Mutational analysis of a nanobody designed against the ASR3 Myb-like domain

The target is the Myb-like domain of ASR3, a trihelix transcription factor from Arabidopsis thaliana. The site is largely helical and mixes aliphatic and polar side chains with many arginines.

Target sequence: RWTRQEILVLIQGKRVAENRVRRGRAAGMALGSGQMEPKWASVSSYCKRHGVNRGPVQCRKRWSNLA

Starting nanobody (VHH) sequence: EVQLVESGGGVVQPGGSLRLSCAASGFTSDSYGSYWYRQAAGIERELIASIFPGFEPDYVDSVKGRFTISRDNSENTMYLQMNSLRAEDTGLYYCARFLLLFDDDDVDDGRIRDYWGQGTLVTVSS

Predicted starting complex, target first:
């Protein structure tokens, strides 16, 4: 189970990852038909840097229950 | 109900400073992230600064070292101190908060509610 603190870290990591995707699109870098979703590996890396040892799948699943 | 109102925007010369405020009302919890976004014409809103209780503030590289996000002890007001302003900082600045809501303290049932202000205009021009 995720603690309250771990969930706050997840939320922050997701918001940071979203901003990176948006900045890439604003710069006109995404011209193809590729997926434009946040990279959950980046969210997981953010979490791990802040003491939350959760993988990309765990982060995505937990987020889906919050939103 | 949480309501967010930005203030402190205006016209300033390059190299100048402004301090934005985000006043919140109807607020009963401190379990939230607080954010500043900006939007230049023709561009999607960009997250530029964030602050969480218990964590260091986070900034995008373009404002790091120039902008400082903070909250007062009452947690009713968030600030963005903007120094060394540049023409590319021109835009509409929004504060945002979200609340992490729980039923019966069960974090597995938590939900996020997003709140946004109306925006305050910052213009950096000679």
């Amino acid at each position: 189970r995720w603690t309250r603190q771990e969930i706050l870290v997840l939320i922050q990591g997701k918001r940071v990852a979203e901003n990176r995707v948006r900045r890439g699109r604003a710069a006109g870098m995404a011209l193809g038909s590729g997926q434009m979703e946040p990279k959950w590996a980046s969210v997981s890396s953010y979490c791990k840097r802040h003491g939350v040892n959760r993988g990309p799948v765990q982060c995505r699943k937990r987020w889906s229950n919050l939103a | 109900e949480v309501q967010l109102v930005e203030s402190g925007g205006g016209v300033v010369q390059p190299g100048g400073s402004l301090r934005l405020s985000c006043a919140a009302s109807g607020f009963t919890s401190d379990s939230y992230g607080s954010y500043w976004y900006r939007q230049a014409a023709g561009i999607e809103r960009e997250l530029i600064a964030s602050i969480f209780p218990g964590f260091e503030p986070d900034y995008v590289d373009s404002v790091k070292g120039r902008f400082t996000i903070s909250r007062d002890n009452s947690e009713n007001t968030m600030y963005l101190q903007m120094n060394s302003l540049r023409a590319e900082d021109t835009g509409l600045y929004y504060c945002a908060r979200f609340l992490l809501l729980f039923d019966d303290d069960d974090v597995d049932d938590g939900r996020i509610r997003d709140y946004w202000g109306q925006g305050t205009l910052v213009t950096v021009s000679s």

All structures and binding outcomes are computed, not measured. Numbering runs sequentially along each chain rather than by an antibody scheme, and residues belong to the nanobody unless marked as the target's. Each mutant is made from and compared with the reference, the best design so far, and its mutations are kept only where stated.

1. V107D and I112P, both in CDR3, are expected to hurt binding. They exchange aliphatic residues for a charge and a backbone-constraining proline. Neither this mutant nor the starting design can be placed reliably on the target, so contacts cannot explain the difference.

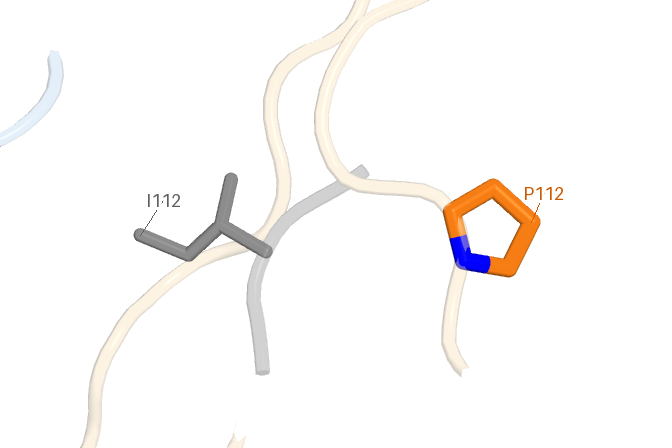
I112P (old side chain gray, new orange), with the old binder laid onto the new pose and no target residue, elsewhere blue, near enough to draw. These views use one predicted model apiece and draw its polar contacts as dashes; the discussion ignores those that don't recur across predictions.

2. With F55I, E56P and D58Y in CDR2 and D109G in CDR3, predicted binding is far stronger. A defined pose emerges: I55 rests on target L8 and V9, and Y58 on target V16, while P56 and G109 make only marginal contact. Removing three carboxylates plausibly suits the hydrophobic parts of the site, although no mutation is isolated. All four are carried forward.

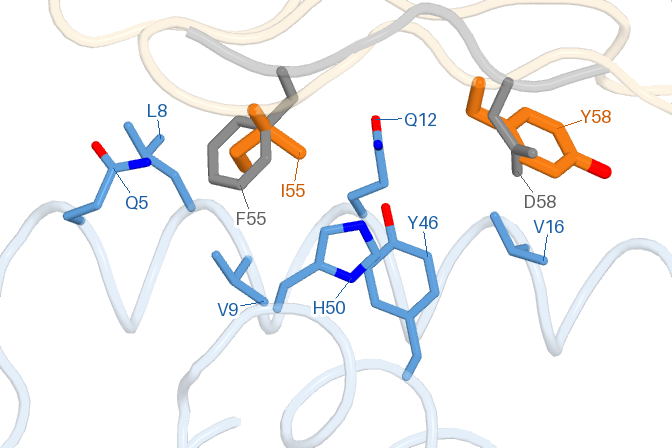
F55I and D58Y beside target L8, V9, Q12 and V16.

3. S31V (CDR1), Y58D (CDR2), L99V and G110A (CDR3) are slightly disfavored by the calculation. V31 trades serine's hydrogen bond with target R4 for contact with target L8, and D58 loses the ring's packing on target V16. Either loss could contribute, whereas positions 99 and 110 have little or no contact before or after.

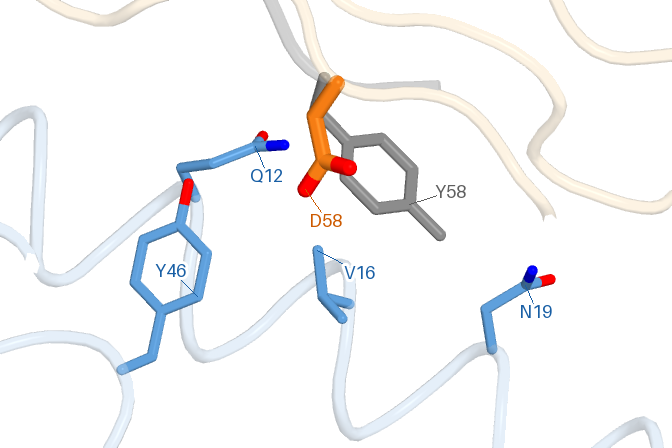
Y58D with target Q12, V16, N19 and Y46.

4. The CDR2 mutant S50N/I55E is predicted to bind far more weakly. In the reference, S50 hydrogen-bonds to target Q12 and I55 covers target L8 and V9; the mutant has no reliable pose. A carboxylate against those aliphatic residues is probably costly, though the larger N50 may also interfere.

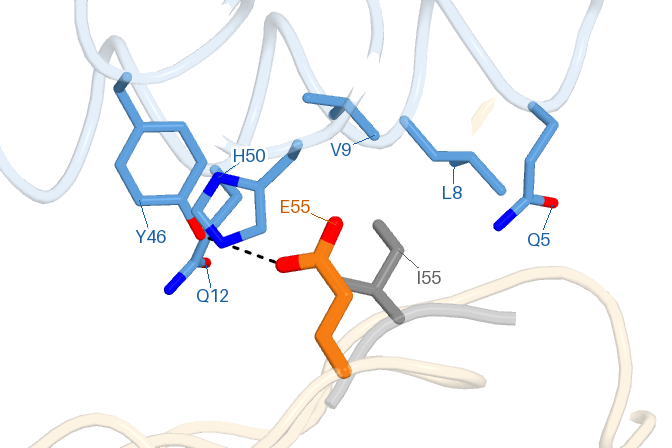
I55E near target L8, V9 and Q12.

5. F98L and G110A in CDR3 are expected to help. L98 keeps the phenylalanine's contact with target I11 but not with target L8, and A110, like the glycine, only grazes the target. The contacts do not explain the gain; a better steric fit or a stiffer loop is possible. This mutant becomes the reference.

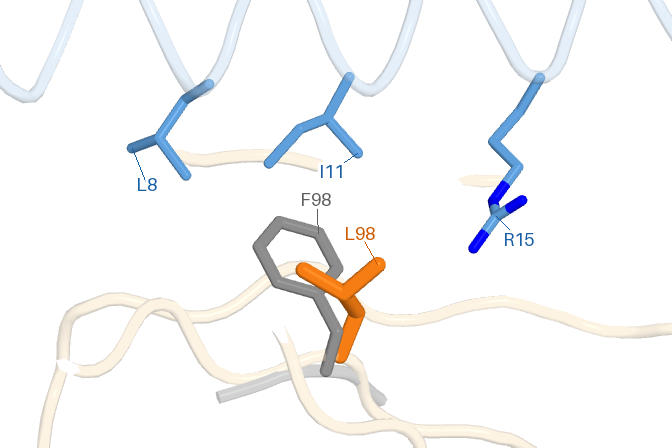
F98L with target L8, I11 and R15.

6. For S31D (CDR1), F52S and P53V (CDR2) with A110M (CDR3), predicted affinity is lower. D31 forms a salt bridge with target R4, and M110 reaches target I7 and L66. However, S52 offers only a hydrogen bond to target Q12 where the ring covered target L8, I11 and Q12, and V53 loses proline's packing on target L8. The lost hydrophobic cover may outweigh the additions.

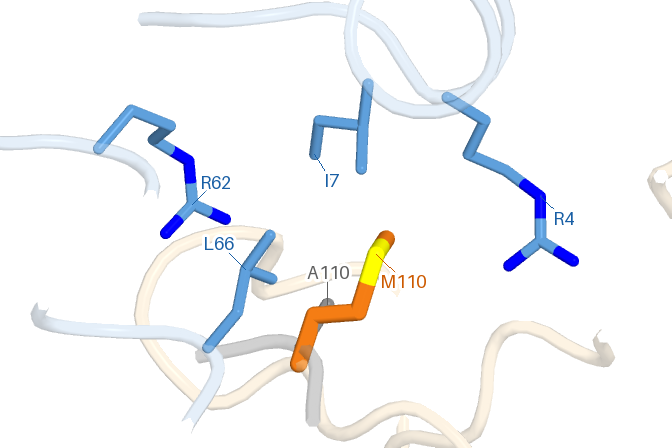
A110M among target R4, I7, R62 and L66.

7. S31I (CDR1) and V107T (CDR3) leave predicted binding about the same. I31 lies against target R4 and L8, perhaps offsetting the loss of serine's hydrogen bond. T107 only brushes target R62, to which the V107 backbone was hydrogen-bonded.

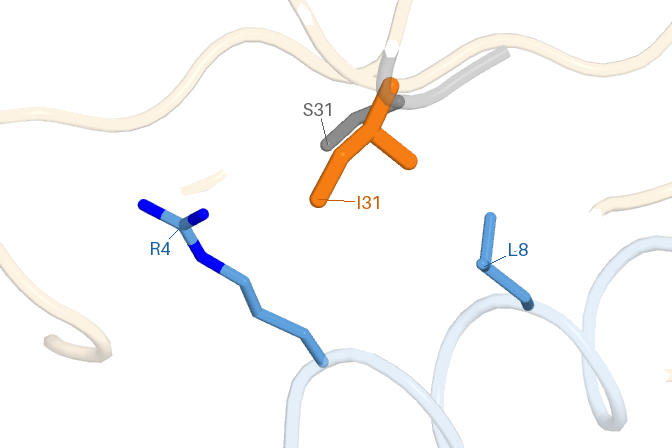
S31I next to target R4 and L8.

8. The calculation disfavors I55Q (CDR2) with V107F (CDR3). Q55 stays on target V9 and adds hydrogen bonds to target Y46 and the target L8 backbone, which may not repay the cost of desolvating an amide. F107 settles on target R4, but S31 loses its hydrogen bond and F102 its packing with that arginine.

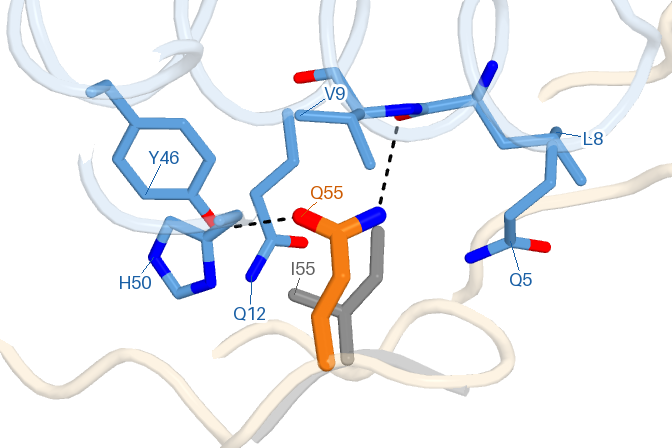
I55Q with target L8, V9 and Y46.

9. Combining S31I (CDR1), I55L and P56E (CDR2) and R111K (CDR3) makes little difference to predicted affinity. I31 still meets target R4, L55 preserves aliphatic contact with target V9, and K111 shifts a hydrogen bond from the backbone of target L66 to that of target N65. These similar contacts may explain the tolerance, even though E56 gives up packing on target H50.

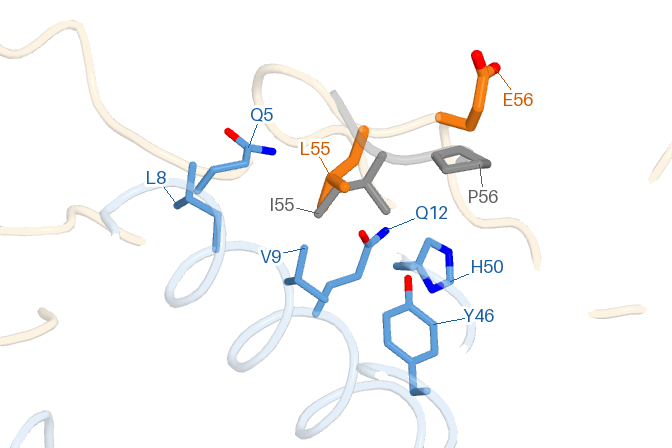
I55L and P56E near target V9, Q12 and H50.

10. F52L and P56E (CDR2) with D104G and R113P (CDR3) are expected to hurt greatly. No dependable pose remains. Since P56E is tolerated in mutant 9, likelier causes are removal of the F52 ring from target L8, I11 and Q12, or a reshaping of CDR3 by glycine and proline, although neither D104 nor R113 touches the target consistently.

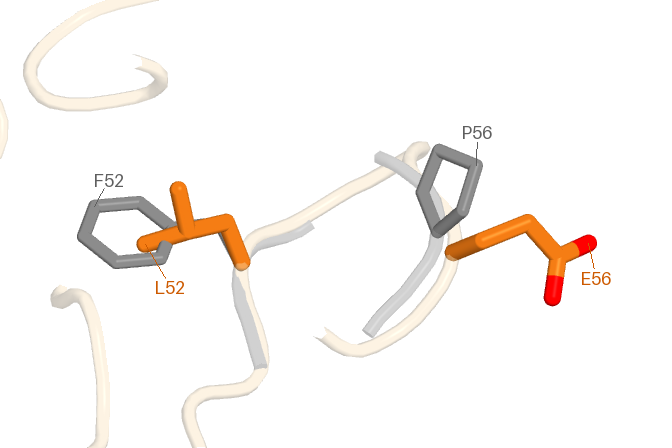
F52L and P56E, with the old binder laid onto the new pose and no target residue near enough to draw.

11. With A110Y and D114Y in CDR3, predicted binding is weaker. Y110 gains packing on target R4 and I7, but the salt bridge from D114 to target R15 becomes a hydrogen bond, and Y35 no longer lies against that arginine. Lost charge pairing or excess bulk at 110 may be responsible.

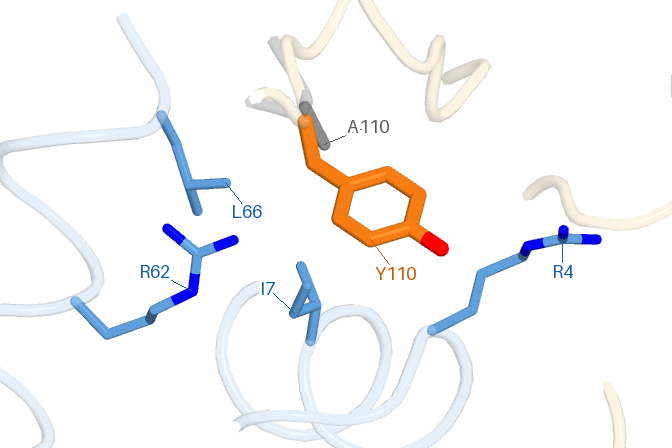
A110Y among target R4, I7, R62 and L66.

12. S31E (CDR1) and L100T (CDR3) lower predicted affinity. Despite its complementary charge, E31 fails to hold target R4, which Y32 engages instead. The smaller, polar T100 loses leucine's packing on target I7, and P53 releases target Q5 and L8, suggesting a looser fit along the helix.

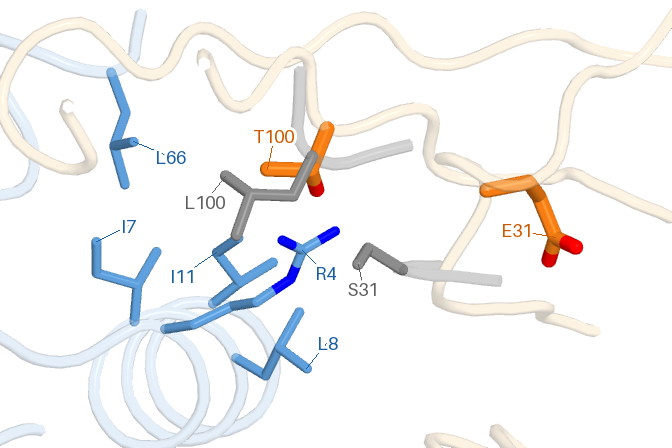
L100T and S31E with target R4, I7, L8 and I11.

13. The mutant carrying S34D (CDR1) and V107T (CDR3) is predicted to bind more tightly. T107 keeps valine's backbone hydrogen bond to target R62, adds a hydrogen bond to the target W2 backbone, and sits against target R4 and I7. Position 34 makes no persistent contact in either form. Because T107 lacks these interactions in mutant 7, its benefit seems to depend on context, perhaps an indirect effect of D34. Both mutations enter the reference.

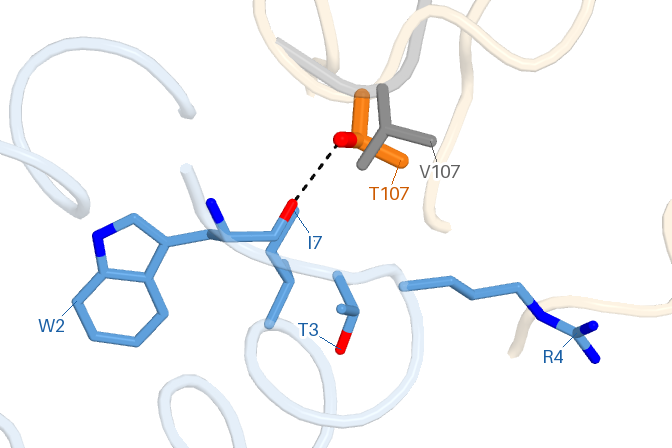
V107T beside target W2, T3, R4 and I7.

14. D30E (CDR1), I55M and Y58D (CDR2) and T107V (CDR3) are disfavored by the calculation. M55 spreads from target V9 onto target Q12, Y46 and H50, but hydrogen bonds are lost from position 30 to target R4, from 58 to target N19 and from 107 to target W2. Broader packing apparently does not compensate.

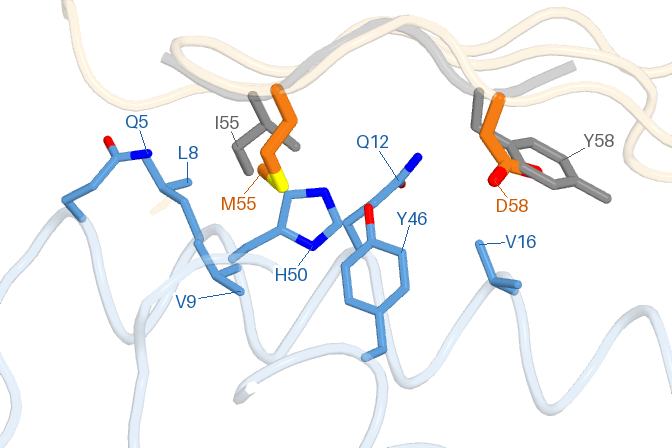
I55M and Y58D with target V9, Q12, V16, Y46 and H50.

15. P56E (CDR2) with T107V, A110G and R111Y (CDR3) gives slightly weaker predicted binding. Position 56 loses its backbone hydrogen bond to target Q12, and V107 disengages. New backbone hydrogen bonds, from G110 to target A67 and from D108 and G109 to target R62, may soften the loss, as may Y111 resting on target A67.

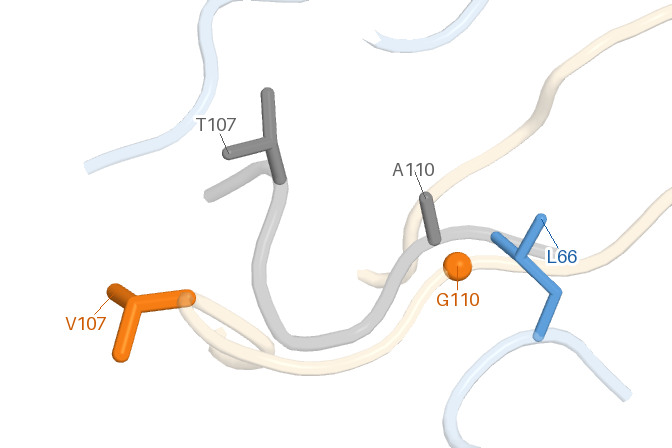
T107V and A110G near target L66, with the old binder laid onto the new pose.

16. For I55F (CDR2) with R111Y (CDR3), predicted affinity is much lower. F55 extends from target V9 to target Q5 and L8, and Y111 again meets target A67. Meanwhile P53 loses its hydrogen bond to target Q5, and T107 its packing on target R4 and I7. As R111Y accompanies only a slight loss in mutant 15, the ring at 55 is the likelier cause, possibly by displacing its neighbors.

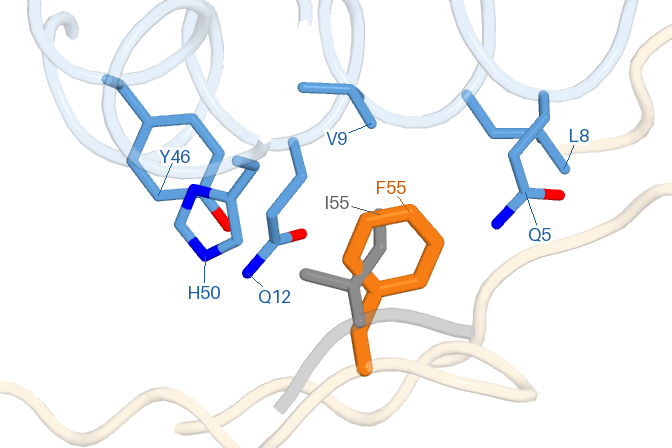
I55F against target Q5, L8 and V9.

The best design overall is mutant 13, which carries S34D, F55I, E56P, D58Y, F98L, V107T, D109G and G110A. Its predicted binding is far stronger than that of the starting design, and its interface is modelled with moderate confidence.

Final sequence: EVQLVESGGGVVQPGGSLRLSCAASGFTSDSYGDYWYRQAAGIERELIASIFPGIPPYYVDSVKGRFTISRDNSENTMYLQMNSLRAEDTGLYYCARLLLLFDDDDTDGARIRDYWGQGTLVTVSS

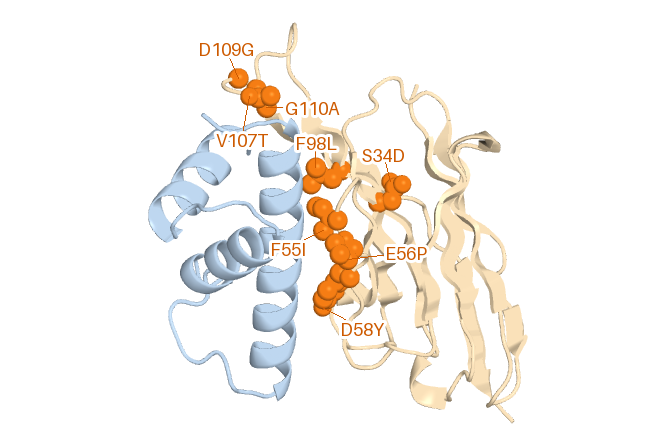
The final complex, with the target pale blue, the nanobody pale orange and side chains that differ from the start as orange spheres.

The predictions favor hydrophobic cover for the target's helical stripe of I7, L8, V9, I11 and V16. This comes from aromatics at 52 and 58, proline at 53, isoleucine or leucine at 55, and aliphatic residues at 98, 100 and 112. Polar contacts surround it: S50 with target Q12, Y58 with target N19, D114 with target R15 and, in the presence of D34, T107 with the target W2 backbone. Framework residues E44, L47 and V60 extend the interface to target R22, N19 and R23, respectively. Position 31 accepts serine or isoleucine.

Because mutations come in groups, what to avoid is inferred. The predictions disfavor designs with a charged, polar or aromatic residue at 55, no ring at 52 or 58, an acid at 31, a bulky residue at 110, or no carboxylate at 114. Neither added contacts nor added negative charge reliably improves predicted binding to this arginine-rich site.